# Interface mutations in a nanobody designed against a DUF5615 domain-containing protein

The starting design was a 116-residue nanobody (VHH) modelled against a bacterial DUF5615 domain-containing protein. All structures and binding effects described here were computed, and none was measured. Residues are numbered sequentially along each chain, without an antibody numbering scheme.

Target: MKFKLDENFGTRTQEIFRAAGHDIQTVRSQELQGCLDRNLYEVCCKEQRCLITLDLDFADVISFPPCSASGIVVIRIPRNPGFALLEQLVLQFLQLLTQMPVEKKLWIVEVGRIRIHQSEAGK

Starting nanobody: QVQLQESGGGLVQAGGSLRLSCAASGNTSNIKGMGWYRQAPGKEREFVAGIVDGYTFYADSVKGRFTISRDNAKNTVYLQMNSLKPEDTAVYYCAAWDSRDGSEYWGQGTQVTVSS

Modelled complex:
């Protein structure tokens, strides 16, 4: 599956996605670092990539409807987590993804649970 | 640097089994994820299976037939291939990713041929 990872996902988490067989791009590449939330969302829609982010602003489905060619995943972590917690949440997301589609949906990944918001399109 | 060496390929009849091995050597302390890809003649290289921190991932075409495992003490990943089909015929490549710098390492591949 194709993902866009925001600037908070370093090499350790990126390789987890690659080892699970996914195609990833990051906003850490020049031209996207520090861009407005709207621009990042539009790039994800254009590139047909599911957005992976720590930014809860993207959980507003009115402002950022999950794309038909992608989805939105918001990982919620405590302030100043260690490497291990973020990596564990990424692995839990990727494991659930083997059983359920993320396309056109908002997933909120938290310690101990994953919440899924359905698209208003109902498909 | 990291070197990957595949073994265990060969010719097998449909319905048969093979076990591929991939040994990693060199500076392997930061190799967190390993996996298998394959490429049939005239086709794109495709993901087969991956393993990271004991989590396993499979392409839909091999689920229930193939099993990936890793021996951490030997830095060796295995692919047990059961119920083989002619469409599994390909060169199988081992891959590894360095968690510190994102370096990507590939073996030279091992041929698997499944005859009907």
């Amino acid at each position: 599956m194709k993902f866009k990872l925001d600037e908070n996902f370093g090499t350790r988490t990126q390789e987890i996605f690659r080892a699970a067989g996914h195609d990833i791009q990051t906003v850490r590449s020049q031209e996207l670092q520090g861009c407005l939330d709207r621009n990042l969302y539009e790039v994800c829609c254009k590139e047909q990539r599911c957005l992976i982010t720590l930014d809860l602003d993207f959980a507003d489905v009115i402002s950022f409807p999950p794309c038909s060619a992608s989805g939105i995943v918001v990982i919620r972590i405590p302030r100043n987590p260690g490497f291990a917690l973020l990596e564990q949440l990424v692995l839990q997301f990727l494991q659930l993804l083997t059983q359920m589609p993320v396309e056109k949906k908002l997933w909120i990944v938290e310690v101990g649970r994953i919440r899924i918001h359905q698209s208003e399109a109902g498909k | 640097q990291v070197q990957l060496q595949e073994s265990g390929g060969g010719l097998v009849q449909a319905g048969g089994s093979l076990r591929l091995s991939c040994a990693a050597s060199g500076n392997t302390s930061n190799i967190k994820g390993m996996g298998w890809y394959r490429q049939a003649p005239g086709k794109e290289r495709e993901f087969v299976a991956g393993i990271v921190d004991g989590y396993t991932f499979y392409a839909d075409s091999v689920k229930g037939r193939f099993t990936i495992s890793r021996d951490n003490a030997k830095n060796t990943v295995y692919l047990q291939m059961n119920s083989l089909k002619p469409e599994d015929t390909a060169v199988y490549y081992c891959a590894a990713w360095d968690s510190r710098d994102g370096s990507e390492y590939w073996g030279q591949g091992t041929q698997v041929t499944v005859s009907s």

The nanobody sat across two helical stretches of the target. On the first, W97 and S99 of its CDR3 loop met target R12, E15, R18 and A19, while V52 of CDR2 covered I16 and A19, and framework F47 covered A20 and the loop residue G21. On the second, D53, Y55 and F57 of CDR2 lay along target L91, L94, Q95 and T98. In CDR1, K32 formed a salt bridge with target E87, close to the like-charged R12. Each design was built from the current lead, initially this sequence, and compared with it.

1. The first design was F57->L/S99->G/D101->T. F57 had rested on target A20, L94 and T98, S99 had made a backbone hydrogen bond with R12, and D101 had grazed T11. The mutations were predicted to reduce binding greatly, and no reliable pose emerged. A smaller leucine may have bridged the two helical stretches poorly, but the loss could not be assigned to one mutation.

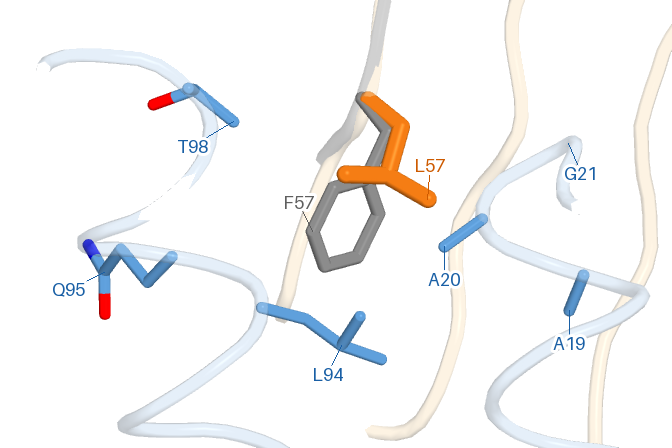
F57->L overlaid on the earlier pose near target A20, L94 and T98, with the old side chain gray, the new one orange and target residues blue. Here and below, any dashes link polar atoms that lie close in one sampled model; only those that persist from model to model count as bonds in the text.

2. In G33->L/Y55->M/S99->V, the replaced glycine had lightly touched target E15 and A19, the tyrosine had lain on L91 and Q95, and the serine had contacted R12. This combination sharply lowered the predicted affinity and left the pose uncertain. Crowding by leucine at position 33 was one possible cause, although the mutations were not separated.

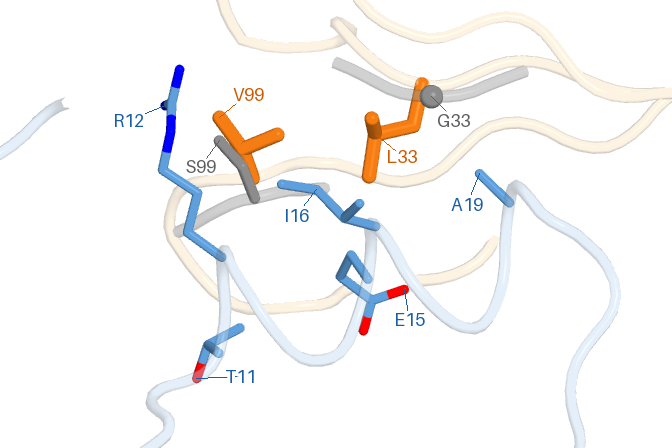
G33->L and S99->V with target T11, R12, E15, I16 and A19.

3. R100->E reversed the charge of a CDR3 residue that had only brushed target T11. After the mutation, the computed affinity was higher. E100 formed a salt bridge with target R12, so the gain probably came from replacing a positive charge near that arginine with a complementary one. This design became the current lead.

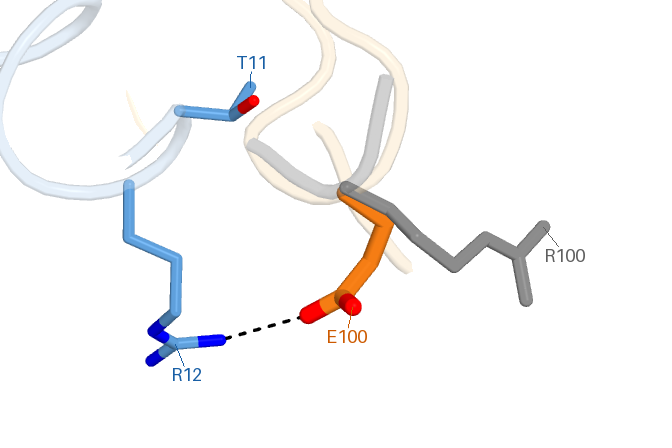
R100->E beside target T11 and R12.

4. W97->H placed a smaller, more polar ring where tryptophan had covered target E15, R18 and A19. The modelled interaction was stronger than in the current lead. H97 kept those contacts and added a hydrogen bond to E15. Framework Y37 also gained a hydrogen bond to the backbone of target R18, although binder E104 came close to the like-charged E15. Histidine apparently suited this charged patch by combining packing with polar bonding, and it was carried forward alongside E100.

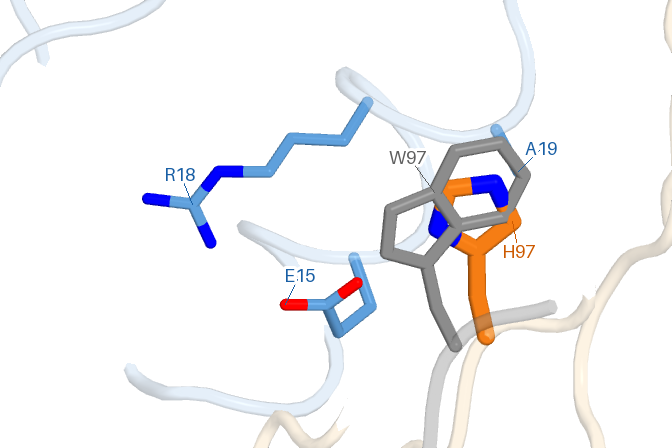
W97->H with target E15, R18 and A19.

5. Y55->R introduced a positive charge where tyrosine had lain against target L91 and Q95. The predicted consequence for complex formation was a large loss, with no dependable pose. A flexible, charged side chain was probably a poor cover for the nonpolar L91.

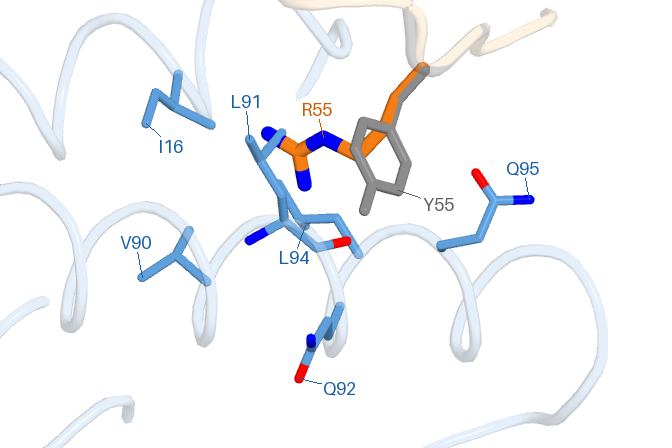
Y55->R overlaid on the earlier pose, with target L91, L94 and Q95.

6. G54->T added a side chain at a CDR2 position that had no persistent contact with the target. Relative to the current lead, it seemed to leave predicted complex formation unaffected. T54 made no lasting contact either, which suggested that the position lay outside the binding surface. G54 was retained.

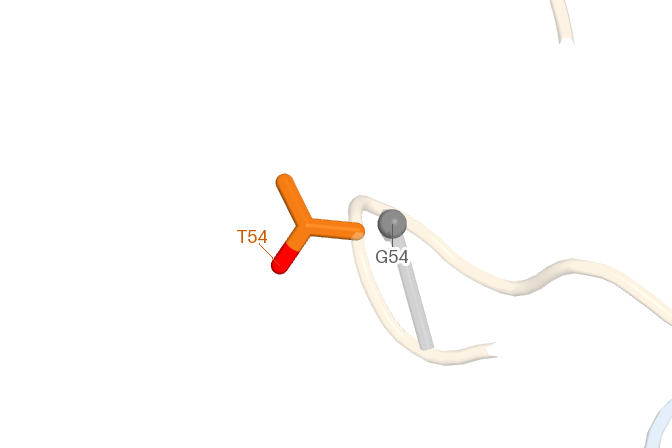
G54->T, with no target residue near enough to be drawn.

7. G33->R put a long, charged side chain on a CDR1 position that had just reached target A19. It was predicted to reduce binding substantially. R33 packed against target I16 and A19, but the neighboring K32 lost its contact with I16 and its salt bridge with E87, and moved away from R12. The added bulk appeared to gain contacts at the cost of displacing its neighbor.

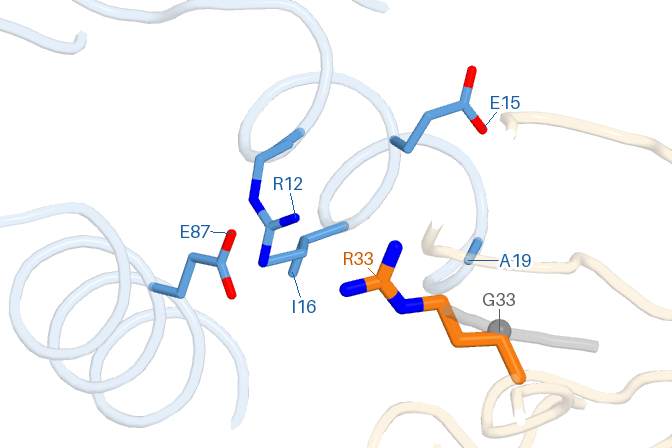
G33->R with target R12, E15, I16, A19 and E87.

8. G50->A added a methyl group to another glycine that skimmed target A19, this time in CDR2. The mutation lowered the expected affinity greatly, and the nanobody could not be placed with confidence. So large an effect from so small a group suggested either very little room or a backbone shape that required glycine.

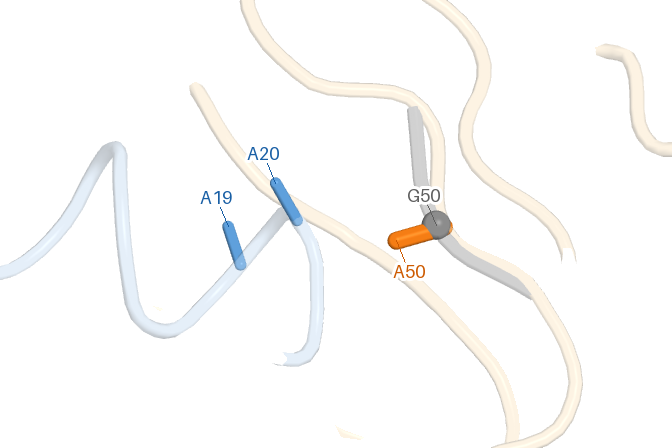
G50->A overlaid on the earlier pose, near target A19 and A20.

9. D53->R reversed the charge of a residue that packed against target L91. Afterwards, the predicted affinity was about the same. R53 kept the L91 contact and formed a salt bridge with target E87, but it also approached the positive R12, and binder K32 lost its packing on I16. These effects may have cancelled, and the current lead kept D53.

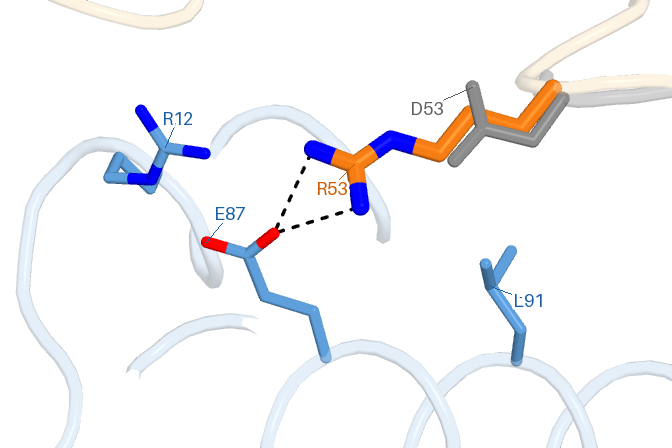
D53->R with target R12, E87 and L91.

10. H97->V replaced the ring that hydrogen-bonded to target E15 and packed against E15, R18 and A19. The modelled interaction was much weaker than in the current lead. V97 touched only E15, and the bond from binder Y37 to target R18 disappeared. New contacts from binder F57 to target L91 and from framework K63 to the backbone of target T98 did not compensate. Valine was probably too short to span the patch, and its side chain could not hydrogen-bond.

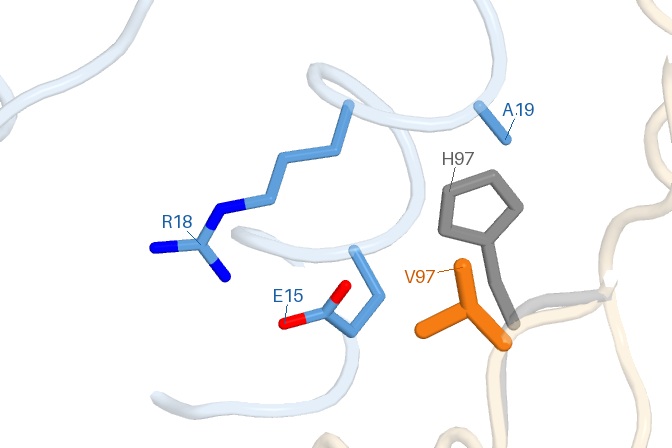
H97->V with target E15, R18 and A19.

11. H97->E put an acidic residue in place of the same histidine, the partner of target E15. The computed result for complex formation was a large loss, and no convincing pose was found. Repulsion from E15, together with removal of the ring, was the likely reason.

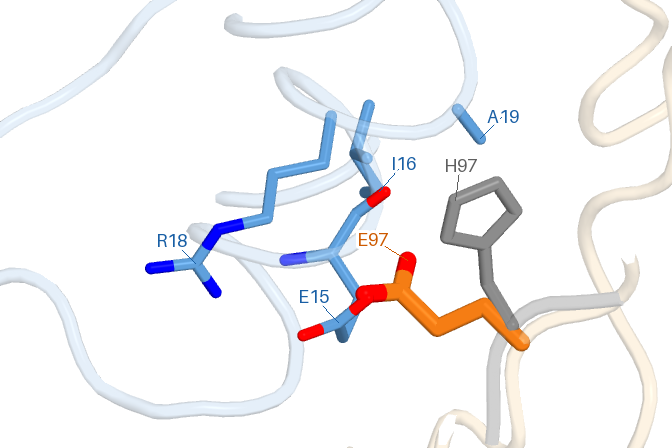
H97->E overlaid on the earlier pose, with target E15, I16, R18 and A19.

12. Y55->I exchanged the aromatic residue on target L91 and Q95 for a branched aliphatic one. Compared with the current lead, it left predicted complex formation essentially unaffected. I55 kept both contacts, suggesting that nonpolar packing mattered here more than the ring itself. The mutation was not adopted.

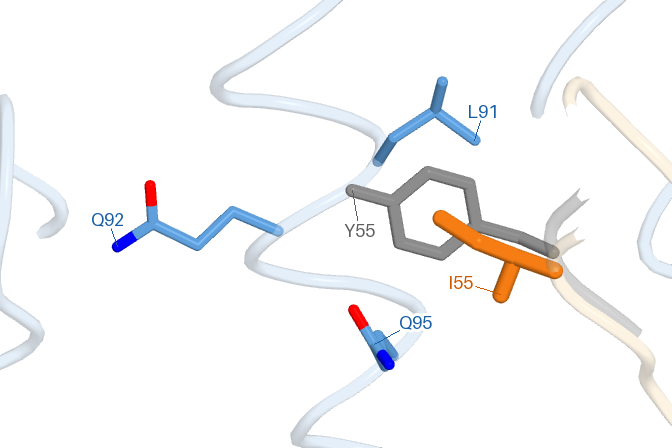
Y55->I with target L91, Q92 and Q95.

13. Y55->F removed only the hydroxyl from the tyrosine covering target L91 and Q95. It was predicted to do little or nothing to binding. F55 packed against the same residues, so the hydroxyl appeared dispensable. The salt bridge from binder E100 to target R12 was lost without evident cost, a change the local contacts did not explain. Y55 remained in the current lead.

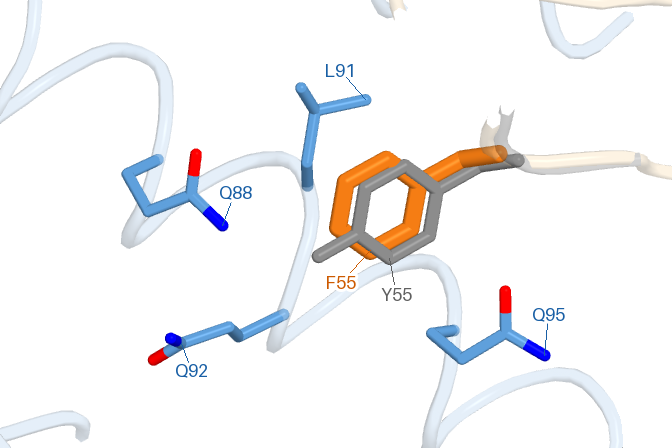
Y55->F with target Q88, L91, Q92 and Q95.

14. G33->D placed a short acidic side chain at the glycine bordering target A19. It lowered the computed affinity sharply and gave no reliable pose. Proximity to target E15 may have contributed, but because arginine had also fared badly here, lack of space was the simpler explanation.

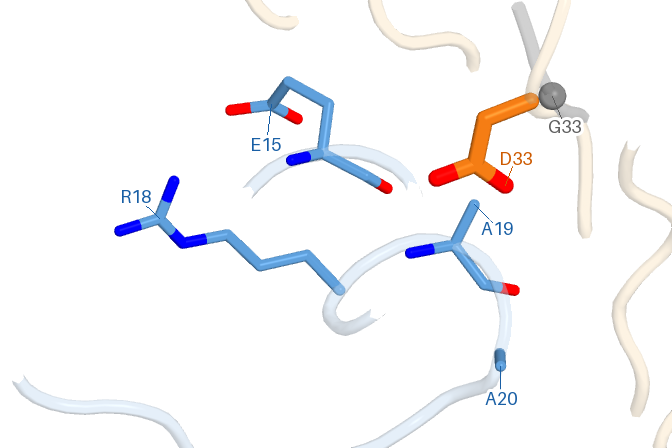
G33->D overlaid on the earlier pose, with target E15, R18, A19 and A20.

15. The next design was K32->V/D53->R/S99->G. K32 had paired with target E87 and touched I16 while lying near R12, D53 had packed against L91, and S99 now only packed against R12. With these mutations, the predicted affinity was higher. V32 packed against target R12, E15 and I16, R53 took over the E87 salt bridge while keeping L91, and G99 restored the backbone hydrogen bond with R12. Binder V52 lost its contact with A19, and E100 its salt bridge. R53 still lay near R12, but removing K32 may have eased the crowding of positive charge. Since D53->R alone had been neutral, the gain apparently required at least one of the other mutations. All three entered the current lead.

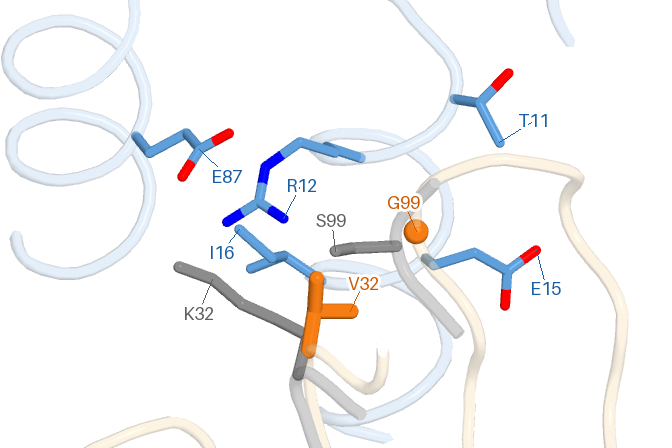
K32->V and S99->G with target T11, R12, E15, I16 and E87.

16. G50->P/R53->N/G99->T altered the glycine beside target A19, the arginine contacting E87 and L91, and the glycine bonded to the backbone of R12. The modelled interaction was far weaker than in the current lead, with no trustworthy pose. Proline at a site that had not tolerated alanine was a plausible cause, though loss of the salt bridge or a stiffer CDR3 could also have contributed.

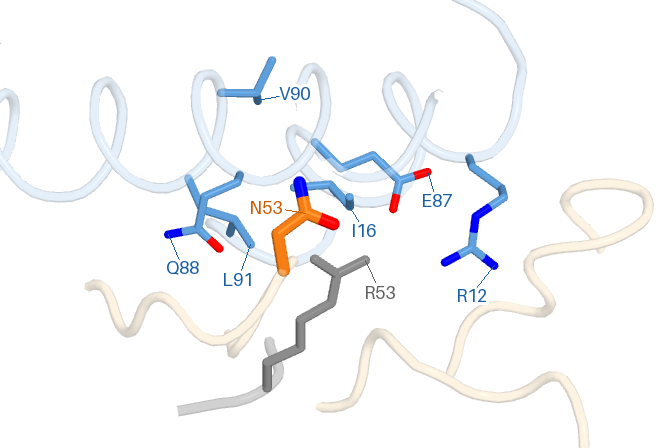
R53->N overlaid on the earlier pose, with target R12, E87 and L91.

Design 15 was the best overall. It carried K32->V/D53->R/W97->H/S99->G/R100->E, had a confidently modelled interface, and was predicted to bind far better than the starting nanobody.

Final nanobody: QVQLQESGGGLVQAGGSLRLSCAASGNTSNIVGMGWYRQAPGKEREFVAGIVRGYTFYADSVKGRFTISRDNAKNTVYLQMNSLKPEDTAVYYCAAHDGEDGSEYWGQGTQVTVSS

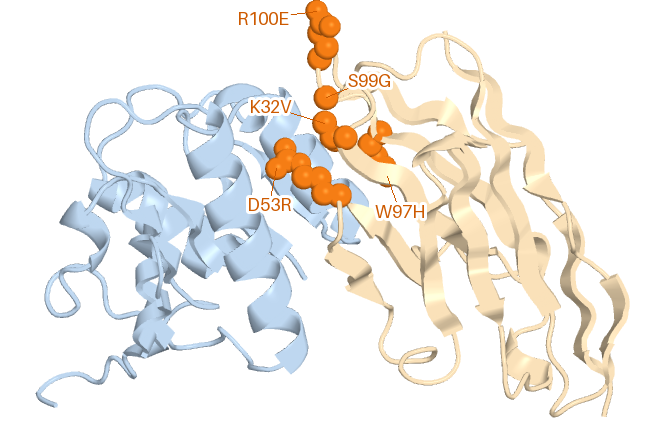
The final complex, with the target pale blue, the nanobody pale orange and side chains that differ from the start as orange spheres.

For this target, the predictions favored nonpolar cover across both helical stretches, supported by well-placed polar bonds. Binder F47, V52 and F57 covered target I16, A20, G21, L91, L94 and T98, while framework Y37 and K63 bonded to the backbone of target R18 and T98. Position 55 suited a sizeable hydrophobic residue against target L91 and Q95, with tyrosine, phenylalanine and isoleucine about equal. Position 97 favored histidine, which could both span target E15, R18 and A19 and hydrogen-bond to E15.

Around target R12 and E87, the preferred arrangement was valine at binder position 32, arginine at 53 and glycine at 99, supported only as a set. Glutamate was favored over arginine at 100, although its salt bridge did not persist. The predictions argued against arginine at 55, valine or glutamate at 97, and added bulk at binder G33 or G50, where target A19 appeared to leave little room for a side chain.